# Substitutions in a minibinder against a *Caldiarchaeum subterraneum* phosphatase

The surface covered by the binder comprises a helix near the target's N-terminus, rich in hydrophobic side chains, and a neighbouring stretch bearing basic residues. The target is a dual specificity protein phosphatase from *Caldiarchaeum subterraneum*, possibly a single domain of it, and the binder is a 68-residue helical minibinder. All structures and binding outcomes described here come from computed predictions, not measurements.

Target sequence: MPGLLRKIQGLFTTAPPNYSAFNDRISASGLPSRRKHINFLRNQGISAIISLTEEPLPNSIIDGTNTKYFHFPLDDHMPADPRKIAEIVKTLEKLLADGEKVLVHCLAGIGRTGMVLTAYVMASEKIGWRQALDKVRKIRPGSVEPGQEKTLIEFERLIKLGSL

Starting binder: QDPYDSYSNEQYNQLLRVVRKVEKNGAKSLTEDEKKLLQKFIDDVEKGADKGYPQDAEIFDELMELLQ

Co-folded model of the target and the binder:
């Protein structure tokens, strides 16, 4: 669980907490809780946000920023329905195909964000969940919380069965 | 406006030190100036929580638990 100090720091930074580029088209972070965080994202070229927190971002933060917003709530610290993860990955793939730069975020930018990034790598590179997770963790250490691997294992199974 | 923009860098750094001090030693360890800064921050996050900002609400709840 991210500590209170990290959450407080997020209120004062221009970047969302735990922000980093994942590749040249995808970035990840914890919760962009302020207008200034959205402005920072725009300055990085981010034009679409995939939001994984249980509640959506307030309209006061996102409205008027010319940023496309997609809310896919996932339970904090939990495995997710792999079919929901597939839906998120398809949305991410479509946004990238349309020329958008995309932020994927949750609260801390670790568990839920890590699951989506890992699933994306699995689908796009056609590799197994362990290999994909290793790649994601080289870029974003600590991605995917204990127990969330269950989602990635099932996602791999569904891909192999052609069920996605 | 965002109230956190009104904090100087020095106030921000002191706030982090104050929270660390409370986490380790309790609120009794704070000087009067440290208590004033912490109270200002509590008031600011409470306002954000009242406006429905989820990070402010979570921080407020955690601060209240810490200060019990």
């Amino acid at each position: 669980m991210p500590g209170l100090l990290r959450k407080i720091q997020g209120l004062f930074t221009t970047a969302p907490p735990n922000y980093s580029a994942f590749n040249d088209r995808i970035s990840a972070s914890g919760l962009p809780s302020r207008r200034k965080h959205i402005n920072f994202l725009r300055n990085q070229g981010i034009s679409a946000i995939i939001s994984l927190t249980e509640e959506p971002l307030p309209n006061s933060i996102i409205d008027g920023t010319n940023t496309k917003y997609f809310h896919f709530p996932l339970d904090d610290h939990m495995p997710a329905d792999p079919r929901k993860i597939a839906e998120i990955v398809k949305t991410l793939e479509k946004l990238l195909a349309d020329g958008e730069k995309v932020l994927v975020h949750c609260l801390a930018g670790i568990g839920r964000t890590g699951m989506v990034l890992t699933a994306y790598v699995m689908a796009s590179e056609k590799i197994g969940w362990r290999q994909a997770l290793d790649k994601v963790r080289k870029i974003r250490p600590g991605s995917v919380e204990p127990g969330q691997e269950k989602t990635l294992i099932e996602f791999e199974r569904l891909i192999k069965l052609g069920s996605l | 406006q965002d109230p956190y923009d009104s904090y100087s860098n020095e106030q921000y750094n002191q706030l982090l030190r104050v929270v660390r001090k409370v986490e380790k030693n309790g609120a009794k360890s704070l000087t009067e100036d440290e208590k004033k800064l912490l109270q200002k921050f509590i008031d600011d996050v409470e306002k954000g929580a009242d406006k429905g900002y989820p990070q402010d609400a979570e921080i407020f709840d955690e601060l209240m638990e810490l200060l019990q």

In the starting model, binder Tyr12, Leu15, Leu16, Val19 and Arg20 in helix 1, Phe41 in helix 2, and Ile59 and Leu63 in helix 3 lie against the target helix that carries Leu4 to Phe12. Acidic binder residues pair with target Lys7, Arg34 and Lys36. Each variant is made from, and compared with, the parent sequence, meaning the best design up to that point.

## p.Tyr12Gly

Under the p.Tyr12Gly variant, interaction with the target is predicted to be essentially unaffected. Tyr12 in binder helix 1 rests against target Gln9 and Phe12, whereas glycine only grazes Phe12. The ring appears dispensable despite its place in the interface, and the parent sequence is retained.

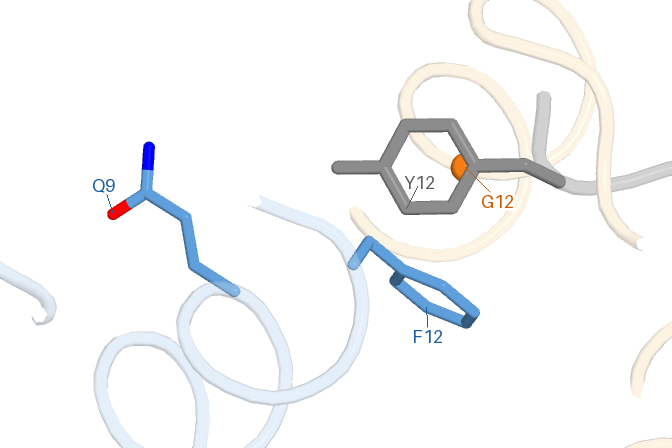
The p.Tyr12Gly substitution, with the old side chain in gray, the new residue in orange, and target Gln9 and Phe12 in blue. In every panel, a dashed line is a polar contact in that particular model; a bond that most other predictions lack is treated as absent in the text.

## p.Val19Thr + p.Leu63Ile

For p.Val19Thr + p.Leu63Ile, predicted binding is unchanged relative to the parent sequence. Threonine, similar to valine in shape, keeps the contacts with target Leu4, Leu5 and Ile8, and isoleucine still meets target Leu4. Binder Leu15 also reaches target Ile8. Both substitutions seem to preserve the fit, but neither is carried forward.

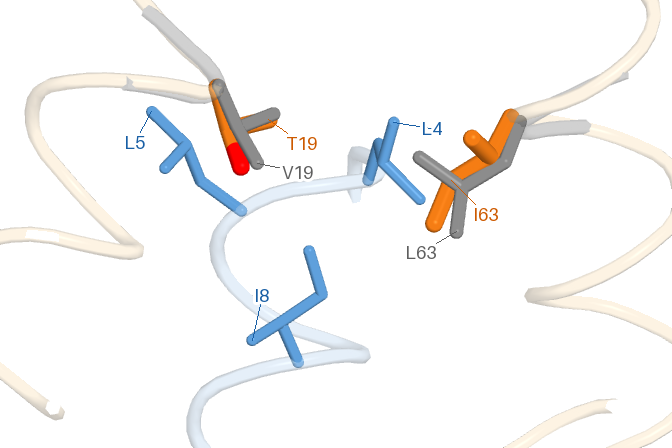
The p.Val19Thr + p.Leu63Ile pair beside target Leu4, Leu5 and Ile8, with the old binder superposed on the new pose.

## p.Gln1Ser

After p.Gln1Ser, the binder is expected to hold the target about as tightly as the parent sequence does. Neither side chain makes a persistent target contact from this terminal loop position, and glutamine stays.

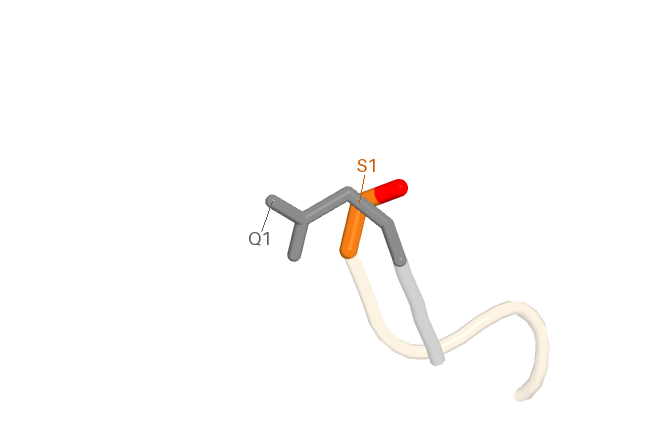
The p.Gln1Ser substitution, with no target residue near enough to draw.

## p.Arg20Ile

With p.Arg20Ile, the modelled interaction is neither favoured nor disfavoured. Both residues lean on target Leu5 from binder helix 1, suggesting that the aliphatic part of arginine already supplies what isoleucine offers. Target Leu4 gains a contact with binder Glu62 and loses one with binder Val19. The substitution is not kept.

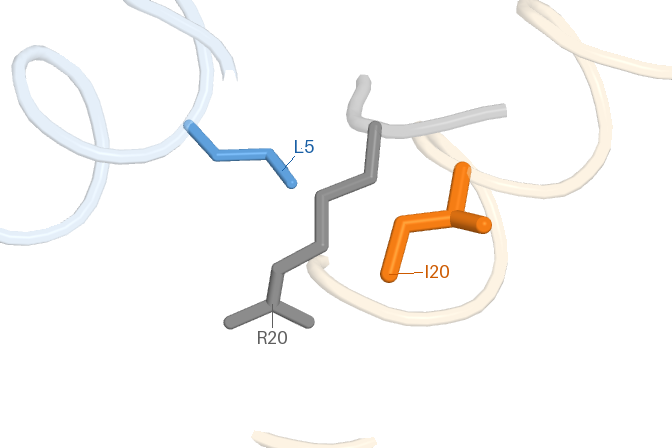
The p.Arg20Ile substitution beside target Leu5.

## p.Asp2Ser + p.Gln55Tyr

The binding prediction for p.Asp2Ser + p.Gln55Tyr is level with that for the parent sequence, which stands. Serine in the binder's N-terminal loop gives up salt bridges to target Arg34 and Lys36, and binder Asp5 and Asp56 lose theirs too. In helix 3, position 55 leaves target Leu31 and Ser33, as tyrosine lies against target Lys7 and Leu11 and hydrogen-bonds to the Lys7 backbone. Gains and losses may cancel, although neither substitution is tested alone.

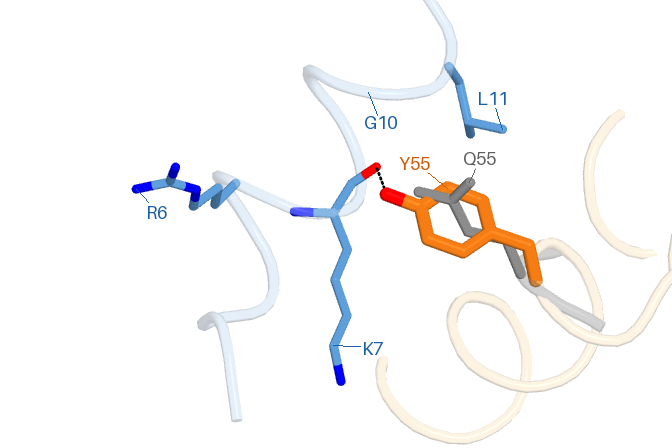
The p.Gln55Tyr substitution with target Arg6, Lys7, Gly10 and Leu11, the old binder superposed on the new pose.

## p.Val19Lys

After p.Val19Lys, the binder is predicted to hold the target far more loosely than the parent sequence does. Binder Val19 sits among target Leu4, Leu5 and Ile8. The variant cannot be placed reliably on the target, so its contacts are unknown. Since threonine is tolerated, the likely difficulty is fitting a long, charged side chain into this hydrophobic cluster. Valine remains.

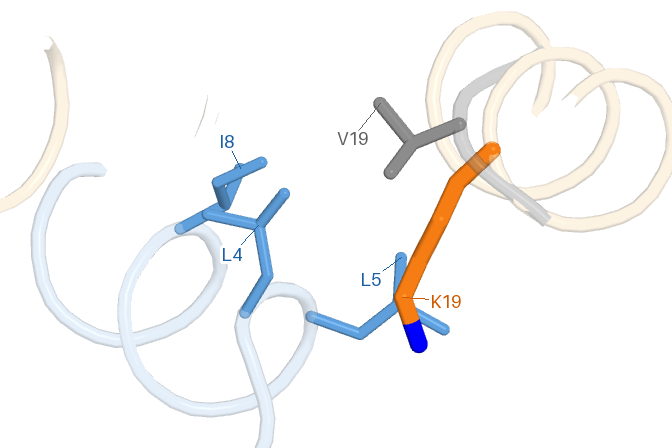
The p.Val19Lys variant superposed on the earlier pose, with target Leu4, Leu5 and Ile8.

## p.Gln55Met

Under the p.Gln55Met variant, interaction is predicted to be favoured. Glutamine contacts target Leu31 and Ser33, whereas methionine settles against target Lys7 and Leu11. Its flexible, nonpolar chain plausibly suits the leucine and the hydrocarbon portion of the lysine. Tyrosine reaches the same pair, but in a variant that loses much of the charge pairing; here only the bridge from binder Asp2 to target Lys36 goes. This variant becomes the parent sequence.

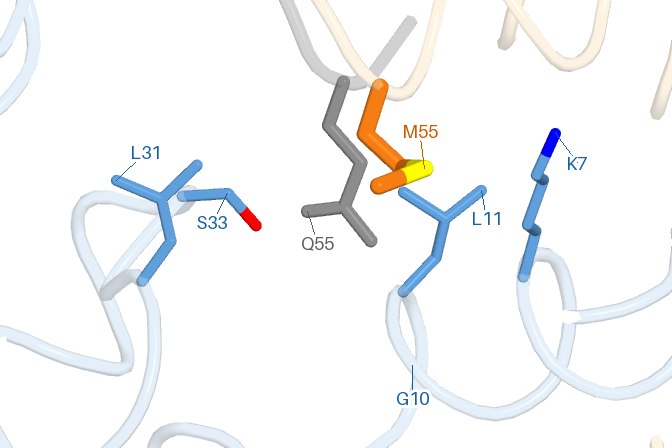
The p.Gln55Met substitution among target Lys7, Gly10, Leu11, Leu31 and Ser33.

## p.Glu58Ile

For p.Glu58Ile, computed binding is improved relative to the parent sequence. This helix 3 position exchanges a salt bridge with target Lys7 for nonpolar contact with the same residue, and binder Pro54 gains contact with target Pro58. Exposed ion pairs often contribute little because water competes for them, so covering the lysine's aliphatic stem may be worth more. The substitution is carried forward.

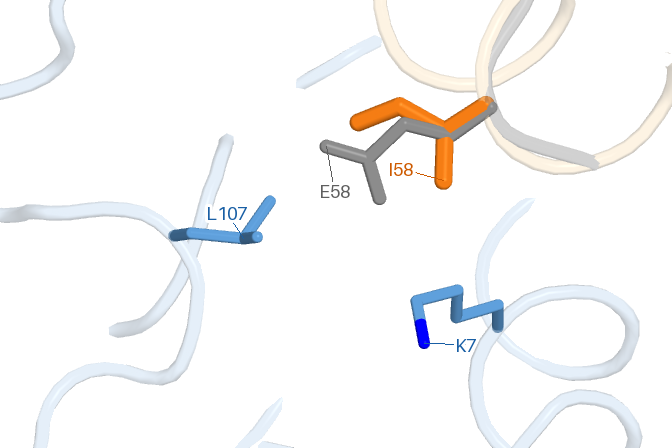
The p.Glu58Ile substitution with target Lys7 and Leu107, the old binder superposed on the new pose.

## p.Asp2Gln + p.Phe41Met

After p.Asp2Gln + p.Phe41Met, the modelled hold on the target is much looser, and the pair is discarded. Glutamine loses the salt bridge to target Arg34, although binder Asp5 takes it up amid other rearrangements. In helix 2, methionine keeps target Ile8 and Phe12 but no longer reaches Leu11. Because an earlier variant loses binder Asp2 without net cost, removal of the broad aromatic ring is a plausible cause, but the two effects are not separated.

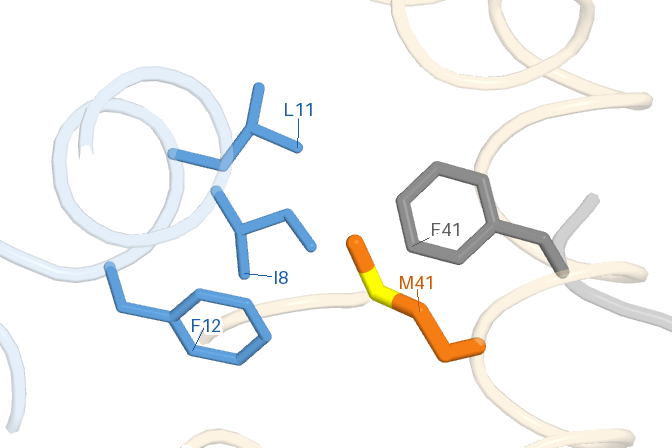
The p.Phe41Met substitution facing target Ile8, Leu11 and Phe12.

## p.Asp56His

Under the p.Asp56His variant, interaction is predicted to be strongly disfavoured, and aspartate stays. In binder helix 3, Asp56 pairs with target Arg34, whereas histidine lies against target Leu11. Binder Met55 loses its own Leu11 contact, binder Tyr53 moves from target Arg34 to Pro58, and binder Asp5 pairs with Arg34. The penalty may reflect this local rearrangement more than the loss of the salt bridge itself.

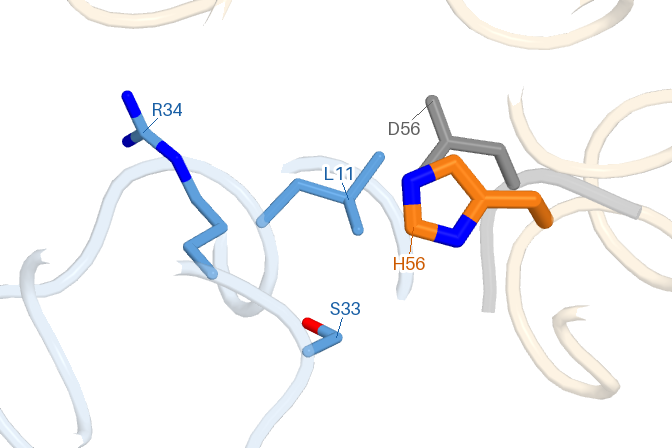
The p.Asp56His substitution with target Leu11, Ser33 and Arg34.

## p.Tyr4Met + p.Pro54Gln

The binding prediction for p.Tyr4Met + p.Pro54Gln improves on that for the parent sequence. Methionine in the N-terminal loop keeps tyrosine's contacts with target Leu11, Phe12 and Arg34. At the start of helix 3, glutamine gives up proline's contact with target Pro58 and only brushes target Leu31, Thr53 and Glu55. Binder Tyr53 now meets Pro58, while binder Asp5 loses its bridge to target Lys36. A more adaptable side chain at position 4 or a freer backbone at 54 could be responsible. Both substitutions enter the parent sequence.

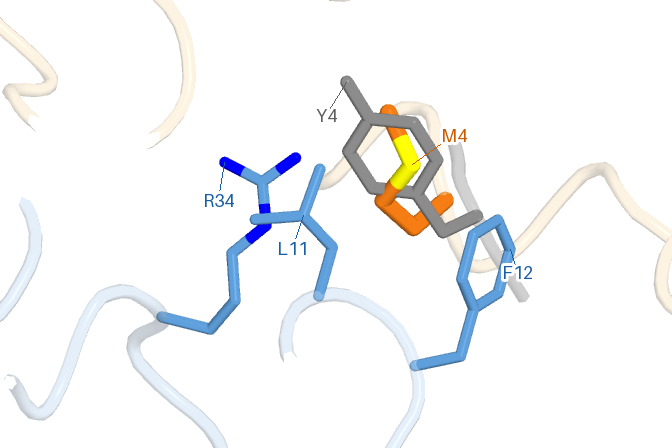
The p.Tyr4Met substitution beside target Leu11, Phe12 and Arg34.

## p.Met55His + p.Ile59Ala

After p.Met55His + p.Ile59Ala, the binder is expected to grip far more loosely than the parent sequence does. Together, binder Met55 and Ile59 cover target Lys7, Ile8, Leu11, Leu31 and Ser33. Histidine merely skims target Leu11, and alanine target Leu4 and Leu11. The binder shifts, and its Tyr53 loses target Pro58, Ile61 and a hydrogen bond to Ser60. New salt bridges from binder Asp2 and Asp5 apparently cannot replace the hydrophobic packing. The loss cannot be assigned to either substitution alone, and neither is kept.

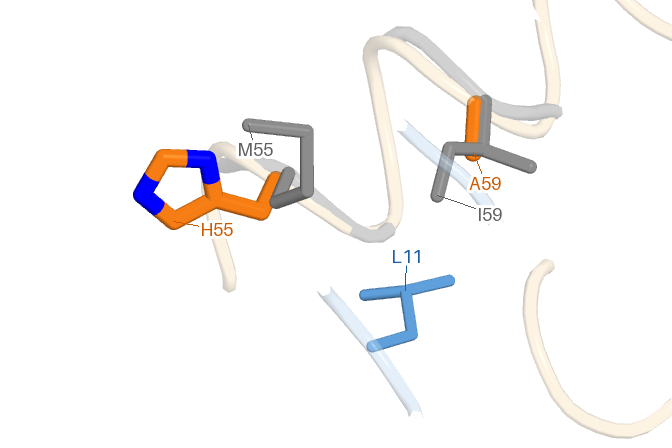
The p.Met55His + p.Ile59Ala pair near target Leu11, with the old binder superposed on the new pose.

## p.Ile58Gly

With p.Ile58Gly, the computed interaction is heavily disfavoured. Binder Ile58 touches target Lys7 and Leu107, while glycine has no lasting contact. The binder changes position, parting its Val19 from target Leu4 and its Tyr53 from target Pro58 and Ser60, despite new salt bridges elsewhere. Lost packing and glycine's poor helix propensity may both contribute. Isoleucine is retained.

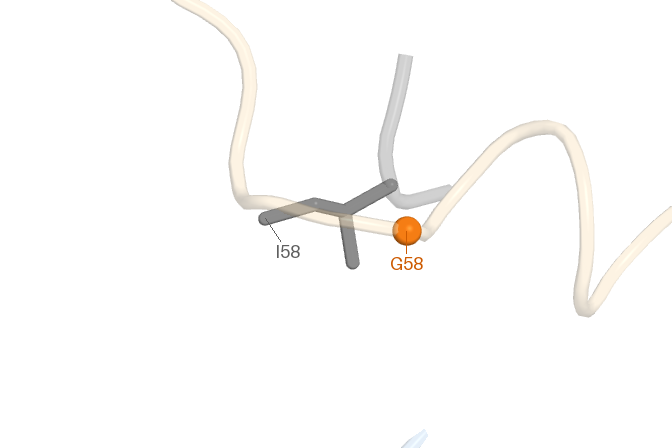
The p.Ile58Gly substitution, with the old binder superposed on the new pose and no target residue near enough to draw.

## p.Asp56His in the Met4 and Gln54 background

For p.Asp56His in this background, predicted binding is about unchanged, and the parent sequence stands. The bridge to target Arg34 is again lost, and histidine makes only glancing contact with target Leu11, Ser33 and Arg34. Binder Asp5 pairs with Arg34 in both histidine variants, so that cannot explain their different outcomes. This time binder Met55 keeps target Leu11, which may matter. The cost of a substitution evidently depends on the sequence around it.

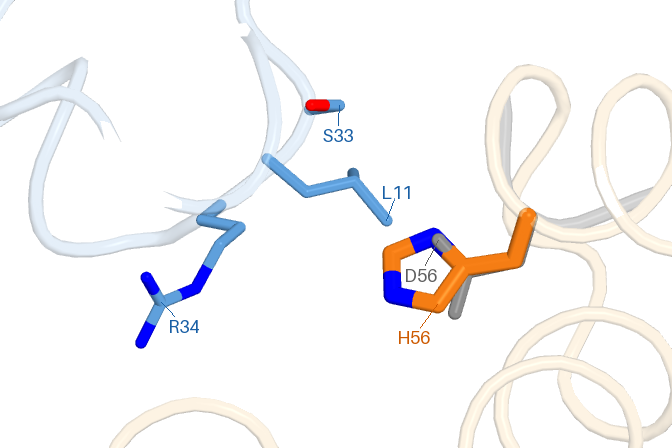
The p.Asp56His substitution beside target Leu11, Ser33 and Arg34.

## p.Val22Leu

After p.Val22Leu, the modelled hold is about as tight as that of the parent sequence. Neither residue engages the target consistently from this helix 1 position, so the extra carbon presumably adds nothing to the interface. Valine stays.

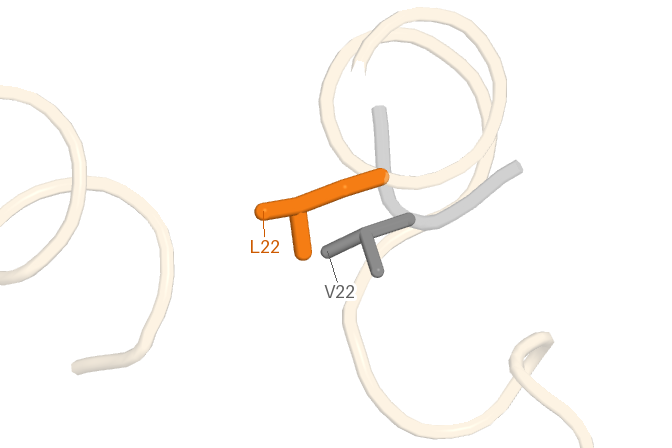
The p.Val22Leu substitution, with no target residue in drawing range.

## p.Lys28Gln

Under the p.Lys28Gln variant, interaction is expected to be unaffected. The substitution removes a positive charge from a binder loop position that has no stable target contact before or after, and it is not adopted.

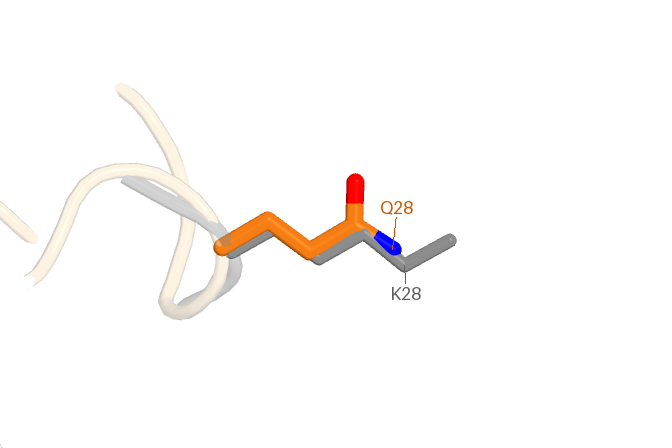
The p.Lys28Gln substitution, with no target residue close enough to show.

## p.Ala27Pro

For p.Ala27Pro, computed binding roughly matches that of the parent sequence, which is retained. Neither residue maintains contact with the target, and this binder loop seems to accommodate proline's restricted backbone.

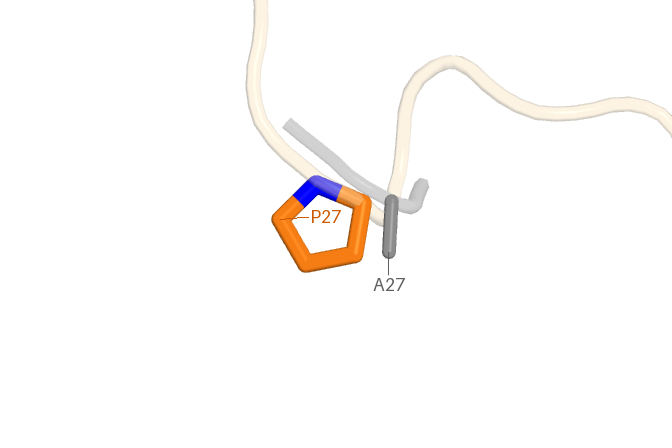
The p.Ala27Pro substitution, with no target residue near enough to appear.

## p.Met4Trp

After p.Met4Trp, the binder is predicted to hold the target much more loosely than the parent sequence does. Tryptophan meets target Leu11, Phe12 and Arg34, as methionine does, and only the hydrogen bond from binder Tyr53 to target Ser60 disappears. The contacts do not readily explain so large a penalty, although the indole may be too bulky for a site that accepts tyrosine and methionine. The substitution is rejected.

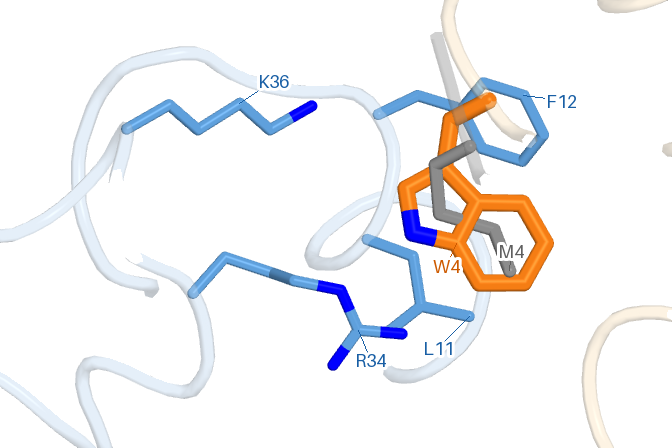
The p.Met4Trp substitution with target Leu11, Phe12, Arg34 and Lys36.

## p.Tyr4Met + p.Pro54Gln + p.Gln55Met + p.Glu58Ile

The best design overall carries these four substitutions. Its predicted binding is far better than that of the starting binder, and its interface is modelled with confidence.

Final binder: QDPMDSYSNEQYNQLLRVVRKVEKNGAKSLTEDEKKLLQKFIDDVEKGADKGYQMDAIIFDELMELLQ

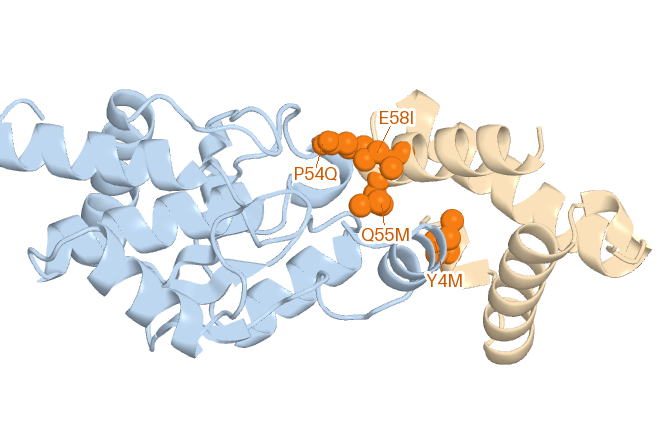
The final complex, with the target in pale blue, the binder in pale orange, and side chains that differ from the start as orange spheres.

The predictions favour a binder that encloses the target's N-terminal helix in well-fitted nonpolar side chains. The clearest gains lie in binder helix 3, with a flexible methionine at 55 against target Lys7 and Leu11, and a branched isoleucine at 58 against target Lys7 and Leu107. Binder position 19 suits a compact residue, valine or threonine, among target Leu4, Leu5 and Ile8. Paired substitutions give less direct support for the binder's aromatic Phe41, its aliphatic Ile59, and the combination of Met4 with Gln54.

Around this core, binder Asp2 and Asp56 pair with target Arg34, binder Glu62 pairs with target Lys7, and binder Tyr53 hydrogen-bonds to target Ser60. Individual salt bridges often appear replaceable, although the effect at binder position 56 depends on the background, and the substitutions tried at binder positions 1, 12, 20, 22, 27, 28 and 63 make little difference. The predictions argue against lysine at binder position 19, glycine at 58, tryptophan at 4, and stripping hydrophobic bulk from 55 and 59 together.